# Side-chain swaps in an antibody against glutaminyl-tRNA synthetase

The target is bacterial glutaminyl-tRNA synthetase: MKKLLFIFLFAIIASCSNSAEKTFITKASCGQCQFGIDSQKGCDLALKIDDKAYFVDGAKIDDFGDAHDKNIGLCNVIRKVSVTGKIENNRFKASAIKIVE

The starting antibody Fv, with each chain numbered sequentially: VH: EVQLQESGPSLVKPSQTLSLTCSVTGDSITLYRWSWIRKFPGNKLEYMGYISFLGSTYYHPSLKSRISITRDTSKNQYYLQLNSVTTEDTATYYCAREFFDYWGQGTSVTVSS VL: DIVLTQSPATLSVTPGDSVSLSCRASQSVYKNLHWYQQKSHESPRLLIKYATTLASGIPSRFSGSGSGTDFTLSINSVETEDFGMYFCQQDFTLPYTFGGGTKLEIK

Predicted structure:
């Protein structure tokens, strides 16, 4: 009885988080190099969502080829991506990212 | 092929509401941000605002009290509503997809008595 | 707001000339700067995205360069179809802004 009520309340709390993943098209690049983020040093993968840049968990900038390549490297260029994931703790938690044309 | 087409009145009287529709084919409006841009006489372009893939909106500060951007995902359309228009709102109005690689043909709107 | 200043306002050339159009931003937009062509009674046509990348279907005589605050659109050997208005536009920060344009005209 009491354990079943606790499980039910826990399930309600989990469902109220409403952190369902979404798939959408946006732009990706080095957050520091192209989106002006200065909260950490480096050349790190970021996305723009509603005009705010988020660093990404679930993928690294080097996952998309040589990041320093002048023509395709995400340190140097901004590229269109299809992404699936959600924002959590001011970061984008990616379950999928794919370069699109 | 992605295509955007504006529709609505070409003439609106001062103090009335301008209402425009952008019809989108070839892509789902839930995948992108969608914008309204206008071009004044004299070739000045102004970014008016957007509706995002989640339905959140941005409005240019100069328009924020008069503008509304909405969508109907079942019709794959999004809309501009501009209240209390004056002759200074006379412009060509464009809908455009984020990245501004696809634009509608534009619709000329004159605000006149 | 980021102000984009285009120069010259008008550029008179003959077909076959090579030209450069300038866009200067009032603060850094990094590479978030795009170039458009607009002919009379037409919608804007994207030419160059992200300062240097040629848009799909655009002839290779068009090119872009720059980052930060100073940007250039170059047209190598102008053709008669190239006459019209050229705009730069930034999408680094809201509100997005356009330059005042450069008119490319014959002679």
């Amino acid at each position: 009885m009491k354990k079943l009520l606790f499980i039910f309340l826990f399930a309600i709390i989990a469902s109220c988080s409403n952190s369902a993943e979404k798939t959408f098209i946006t732009k990706a690049s080095c957050g520091q190099c192209q989106f002006g983020i200065d909260s950490q040093k480096g050349c790190d993968l970021a996305l723009k969502i509603d005009d705010k840049a988020y660093f990404v968990d679930g993928a690294k900038i080097d996952d998309f080829g040589d990041a320093h390549d002048k023509n395709i490297g995400l340190c140097n260029v901004i590229r269109k991506v299809s992404v699936t994931g959600k924002i959590e703790n001011n970061r984008f938690k990616a379950s999928a990212i794919k370069i699109v044309e | 092929e992605v295509q955007l087409q504006e529709s609505g009145p070409s003439l609106v009287k001062p103090s009335q509401t301008l209402s425009l529709t952008c019809s989108v084919t070839g892509d789902s409006i839930t995948l992108y941000r969608w914008s309204w841009i206008r071009k004044f006489p004299g070739n000045k372009l102004e970014y008016m605002g957007y509706i995002s893939f989640l339905g959140s909106t941005y409005y240019h500060p100069s328009l924020k009290s008069r503008i509304s951007i909405t969508r109907d995902t079942s019709k794959n359309q999004y809309y501009l509503q501009l209240n209390s228009v004056t002759t200074e709102d006379t412009a060509t109005y464009y809908c455009a997809r984020e990245f501004f690689d696809y634009w509608g043909q534009g619709t000329s709107v004159t605000v006149s008595s | 707001d980021i102000v984009l200043t285009q120069s010259p306002a008008t550029l008179s050339v003959t077909p076959g000339d090579s030209v450069s159009l300038s866009c200067r931003a009032s603060q850094s937009v990094y590479k978030n700067l795009h170039w458009y062509q607009q002919k009379s009674h037409e919608s804007p046509r994207l030419l160059i995205k992200y300062a240097t990348t040629l848009a799909s279907g655009i002839p290779s005589r068009f090119s872009g360069s720059g980052s930060g605050t100073d940007f250039t659109l170059s047209i190598n050997s102008v053709e008669t179809e190239d006459f019209g208005m050229y705009f730069c536009q930034q999408d680094f920060t809201l509100p997005y802004t356009f330059g005042g344009g450069t008119k490319l005209e014959i002679k």

Every structure and outcome here is computed, and none rests on a binding measurement.

## Heavy L54G and light Y96F

Would you expect heavy L54G with light Y96F to help this binder engage the target?

Result: No, the pair should hinder engagement severely, and the starting design remains the incumbent. Heavy L54 in CDR-H2 rests against target K22, while light Y96 in CDR-L3 lies against target D51 and hydrogen-bonds to it. The swaps remove a whole side chain and a hydroxyl, and the mutant has no reliable pose. Either loss could be responsible.

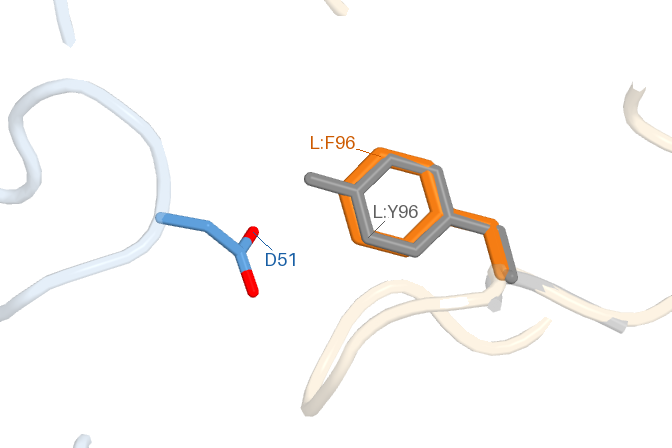
Light Y96F is overlaid on the earlier pose near target D51, with the old side chain gray, the new one orange and the target blue. Each close-up shows one of several predicted models, with close polar atoms joined by dashes; the text counts only contacts that most of the models share.

## Heavy R33P and light K31Q

What happens to binding when the binder carries heavy R33P and light K31Q?

Result: Binding probably deteriorates sharply, so both are dropped. Heavy R33 in CDR-H1 only grazes target D50 and D51. Light K31 in CDR-L1 leans on target Q34 and hydrogen-bonds to the backbone of target N76. No trustworthy pose emerges for the mutant. It loses two positive charges, and proline may distort the loop, but these effects cannot be separated.

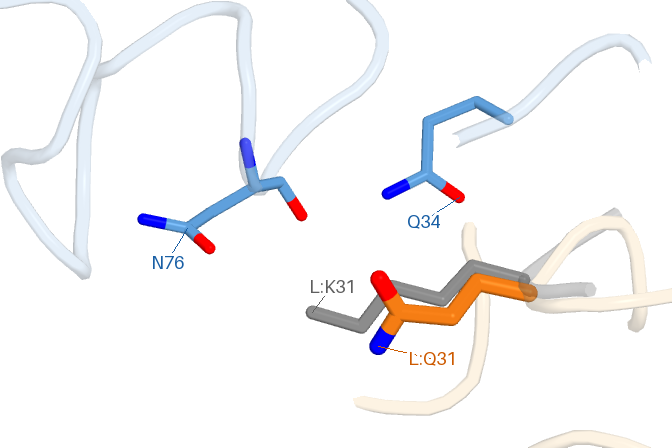
Light K31Q is overlaid on the earlier pose beside target Q34 and N76.

## Light Y30F

Gain, loss or no change from light Y30F?

Result: A predicted gain, making this mutant the incumbent. Both rings at this CDR-L1 position lie against the same target loop, at C33, Q34 and G36. The hydroxyl appears dispensable, though the unchanged contacts do not explain the improvement.

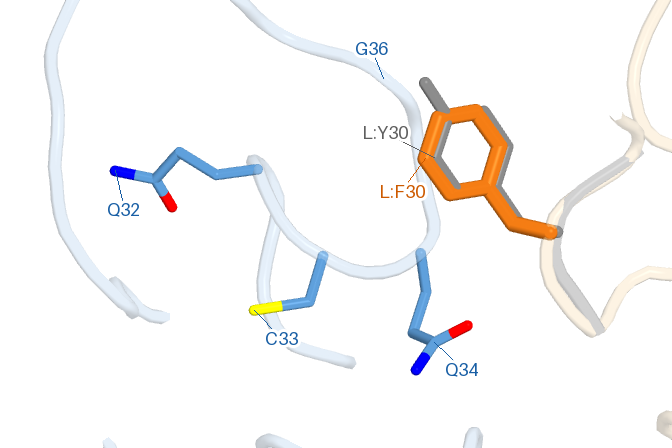
Light Y30F is shown with target Q32, C33, Q34 and G36.

## Heavy Y32F and light Y50E

Would you expect heavy Y32F with light Y50E to improve engagement?

Result: No, they should hinder it, and neither is kept. Heavy 32 in CDR-H1 touches target I25 with either ring. In CDR-L2, light Y50 covers target K27 and I78; glutamate still meets I78 and forms a salt bridge with K27. That charge pair may be a poor trade for a broad aromatic face, although the heavy swap could also contribute.

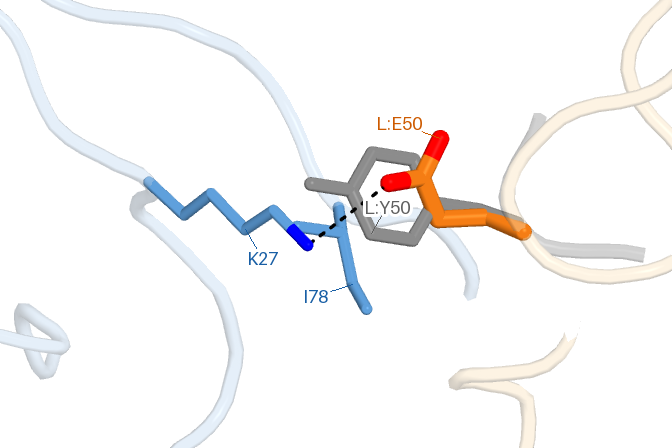
Light Y50E is shown with target K27 and I78.

## Light F92E

What happens to binding when the binder carries light F92E?

Result: Binding probably deteriorates greatly, and the incumbent stands. Light F92 in CDR-L3 nestles against target F35 and G36 and makes a backbone hydrogen bond to target K48. With glutamate, the model finds no dependable pose. A carboxylate is costly to strip of water, so it likely suits this nonpolar patch poorly.

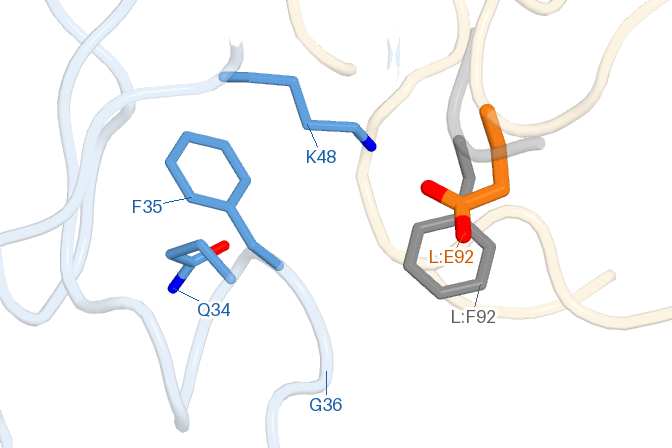
Light F92E is shown with target Q34, F35, G36 and K48.

## Light L94T

Gain, loss or no change from light L94T?

Result: A computed gain, and the swap joins the incumbent. Leucine at this CDR-L3 position presses on target D51, whereas threonine only brushes it. Meanwhile, heavy Y50 gains contact and a hydrogen bond with that aspartate. The smaller, polar side chain may leave the carboxylate room for a better partner.

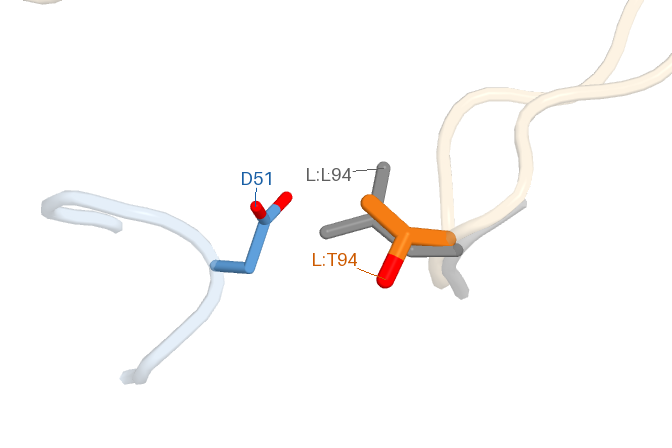
Light L94T is shown beside target D51.

## Heavy Y50F and light Y50W

Would you expect heavy Y50F with light Y50W to help engagement?

Result: No, predicted engagement seems unaffected, so the incumbent stays. In CDR-H2, heavy F50 gives up the tyrosine's hold on target D51 and just skims target D50. Light W50 keeps target K27 and I78 and reaches on to R79 and K80, while heavy F99 loses target I25. The wider ring may offset these losses.

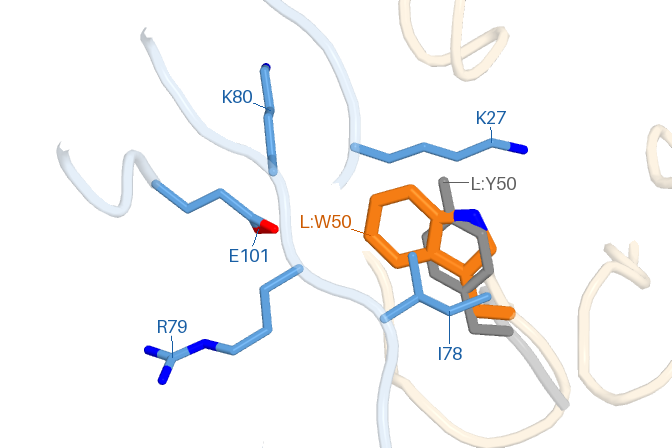
Light Y50W is shown with target K27, I78, R79, K80 and E101.

## Light D91T

What happens to binding when the binder carries light D91T?

Result: Binding probably deteriorates steeply, and the swap is discarded. Light D91 in CDR-L3 forms a salt bridge with target K27, which threonine hardly reaches. A short, neutral, branched side chain seems a poor substitute beside this lysine.

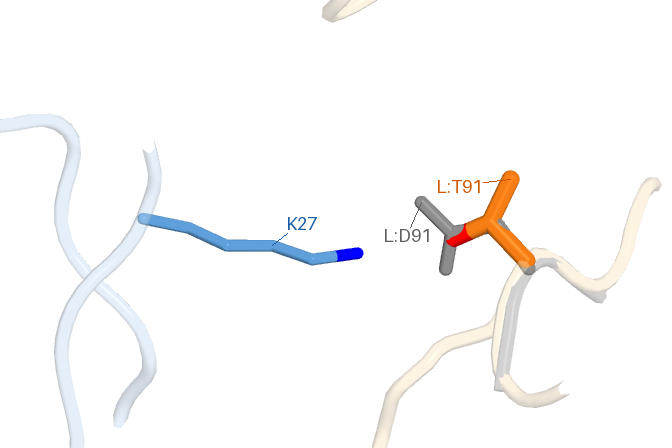
Light D91T is shown beside target K27.

## Light F92T

Gain, loss or no change from light F92T?

Result: A predicted loss, leaving the incumbent in place. Threonine preserves the backbone hydrogen bond to target K48 but loses the ring's contact with target F35 and G36. Nonpolar coverage therefore seems to matter here, with a small neutral residue less disruptive than glutamate.

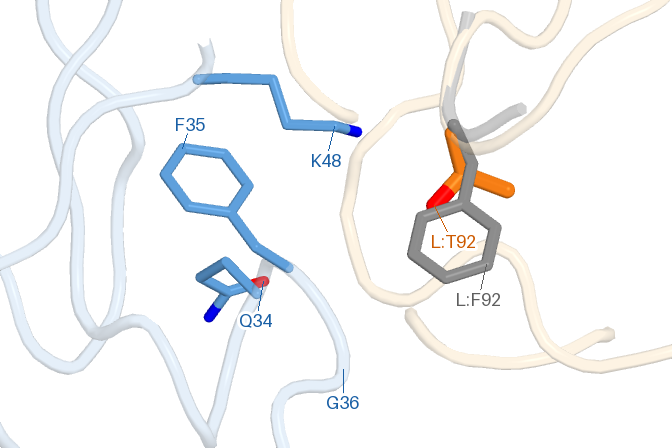
Light F92T is shown with target Q34, F35, G36 and K48.

## Heavy T30E and heavy F53P

Would you expect heavy T30E with heavy F53P to help engagement?

Result: Yes, they should help, and both enter the incumbent. Heavy 30 in CDR-H1 has no lasting target contact before or after. In CDR-H2, heavy F53 touches target F24 and I49; proline keeps F24 and adds a backbone hydrogen bond to target K22. Heavy S52 now hydrogen-bonds to target D50 and heavy L54 reaches target F24, although framework residue heavy R71 comes near the like charge of target K22. Proline may reseat the loop, but neither swap is tested alone.

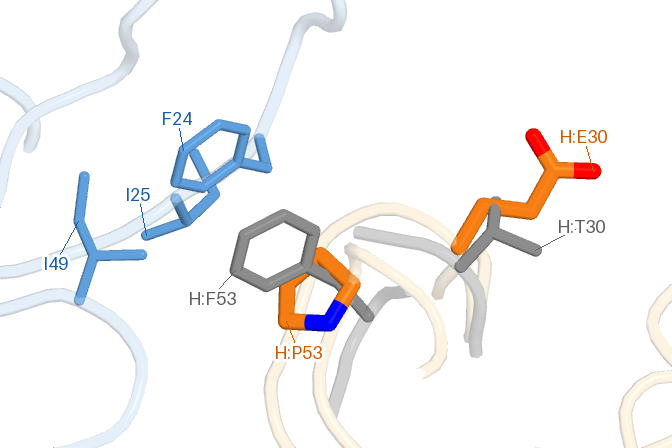
Heavy F53P and T30E are shown with target F24, I25 and I49.

## Heavy L31M and light D91Q

What happens to binding when the binder carries heavy L31M and light D91Q?

Result: Binding probably stays level, and neither swap is adopted. Heavy M31 in CDR-H1 keeps leucine's backbone-to-backbone hydrogen bond with target I25 and adds contact along the target strand at T23, F24 and I25. Light Q91 loses the salt bridge, only grazing target K27 and K48. Target K22 loses both its bond to heavy P53 and its closeness to heavy R71. The salt bridge is thus not indispensable: methionine may compensate, or glutamine may fit better than threonine.

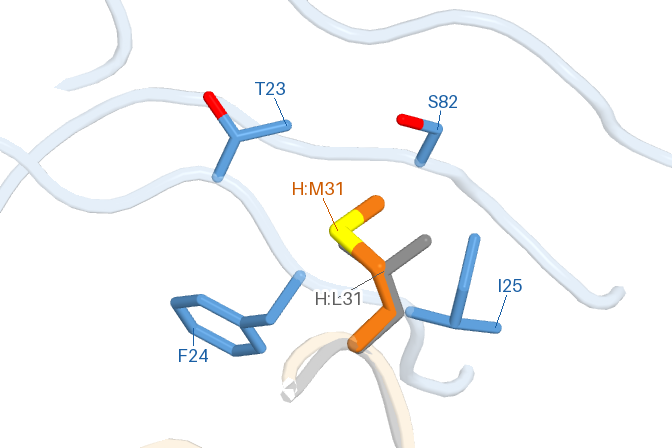
Heavy L31M is shown with target T23, F24, I25 and S82.

## Heavy S28D and light F30Y

Gain, loss or no change from heavy S28D with light F30Y?

Result: No change is predicted, so the incumbent holds. Heavy 28 in CDR-H1 makes no stable target contact as either residue. Light Y30 meets target C33, Q34 and G36 just as phenylalanine does. The earlier preference for phenylalanine may depend on context, or the heavy swap may mask it.

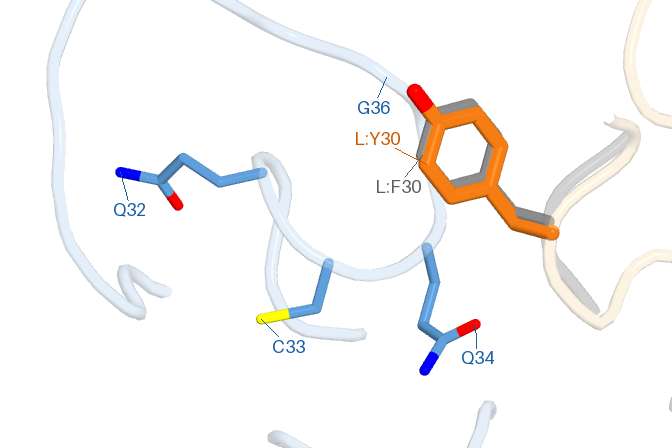
Light F30Y is shown with target Q32, C33, Q34 and G36.

## Heavy S52L

Would you expect heavy S52L to help engagement?

Result: No, it should hinder engagement badly, and serine stays. Heavy S52 in CDR-H2 hydrogen-bonds to target D50, and the leucine mutant cannot be placed with confidence. Leucine offers no side-chain donor and probably crowds the carboxylate.

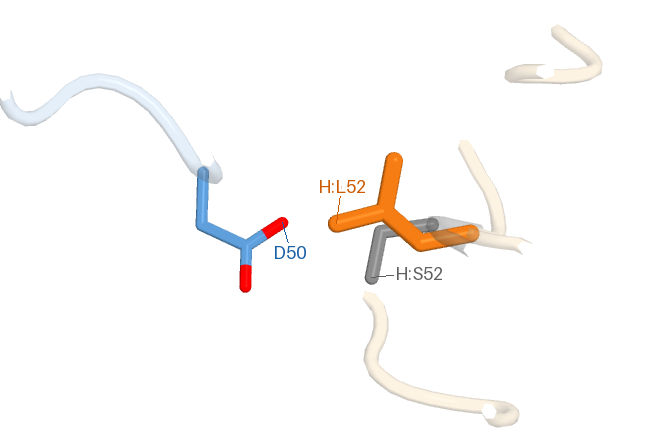
Heavy S52L is overlaid on the earlier pose beside target D50.

## Heavy F100Y and light Y50F

What happens to binding when the binder carries heavy F100Y and light Y50F?

Result: Binding probably improves, and the incumbent takes both. Heavy 100 in CDR-H3 has no persistent target contact either way, and light F50 covers target K27 and I78 as tyrosine does. The new contact lies elsewhere: heavy Y32 now leans on target K80 and hydrogen-bonds to it. The benefit may be indirect, and cannot be assigned to one swap.

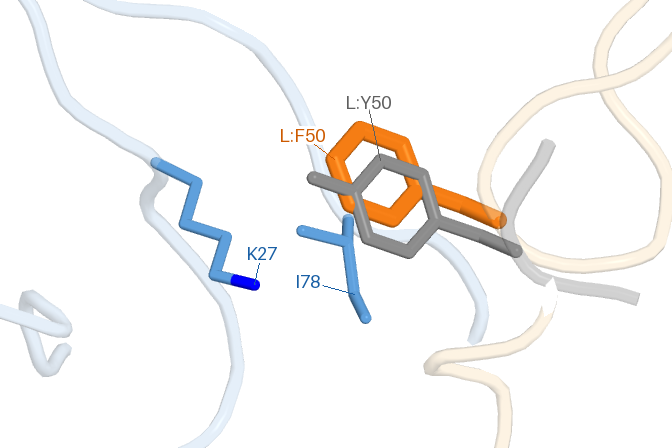
Light Y50F is shown with target K27 and I78.

## Heavy E98P and light F50L

Gain, loss or no change from heavy E98P with light F50L?

Result: A large predicted loss, so both are dropped. Heavy E98 in CDR-H3 just brushes target I25, and proline makes no lasting contact. Light L50 keeps target I78 but leaves K27. Although light N32 gains a hydrogen bond to target K27, heavy Y32 loses target K80 and heavy P53 loses its bond to target K22. The missing ring, a loop bent by proline, or both could be responsible.

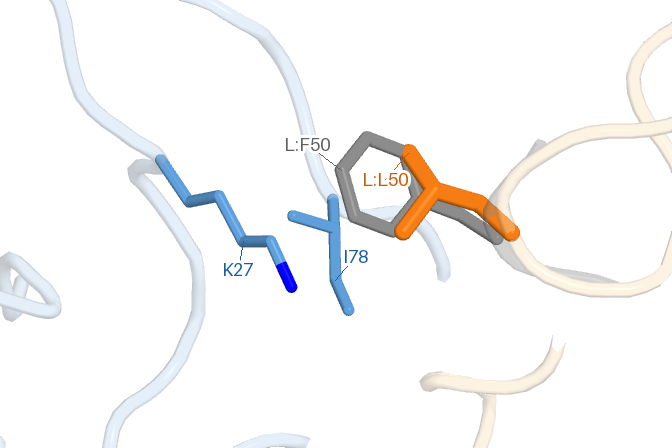
Light F50L is shown with target K27 and I78.

## What this target wants from a binder

The best design carries heavy T30E, F53P and F100Y with light Y30F, Y50F and L94T. It is predicted to bind far better than the start, with a confidently modelled interface.

Its sequence is: VH: EVQLQESGPSLVKPSQTLSLTCSVTGDSIELYRWSWIRKFPGNKLEYMGYISPLGSTYYHPSLKSRISITRDTSKNQYYLQLNSVTTEDTATYYCAREFYDYWGQGTSVTVSS VL: DIVLTQSPATLSVTPGDSVSLSCRASQSVFKNLHWYQQKSHESPRLLIKFATTLASGIPSRFSGSGSGTDFTLSINSVETEDFGMYFCQQDFTTPYTFGGGTKLEIK

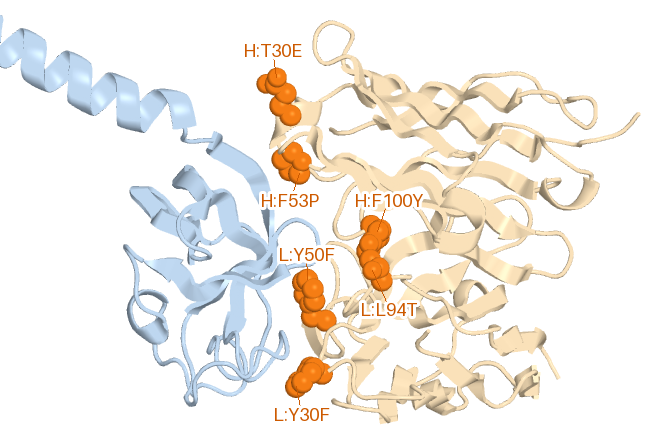
The final complex shows the target in pale blue, the binder in pale orange and the changed side chains as orange spheres.

The predictions favor aromatic rings at light 92 against target F35 and G36, at light 30 against the target's C33–G36 loop, and probably at light 50 over target K27 and I78. Aspartate at light 91 is the best-supported partner for target K27.

Around target D50 and D51, they favor hydroxyls: small serines at heavy 52 and 56, tyrosines at heavy 50 and light 96, and a compact threonine at light 94. Of these, only heavy 52 and light 94 are tested alone. Heavy L31, P53 and L54 follow the target's K22–I25 strand, while heavy Y32 and F99 meet target K80.

The clearest things to avoid, by these predictions, are glutamate or threonine at light 92, threonine at light 91 and a bulky nonpolar residue at heavy 52. Proline at heavy 33 or 98 and nonaromatic residues at light 50 are also suspect, though each appears only alongside another swap.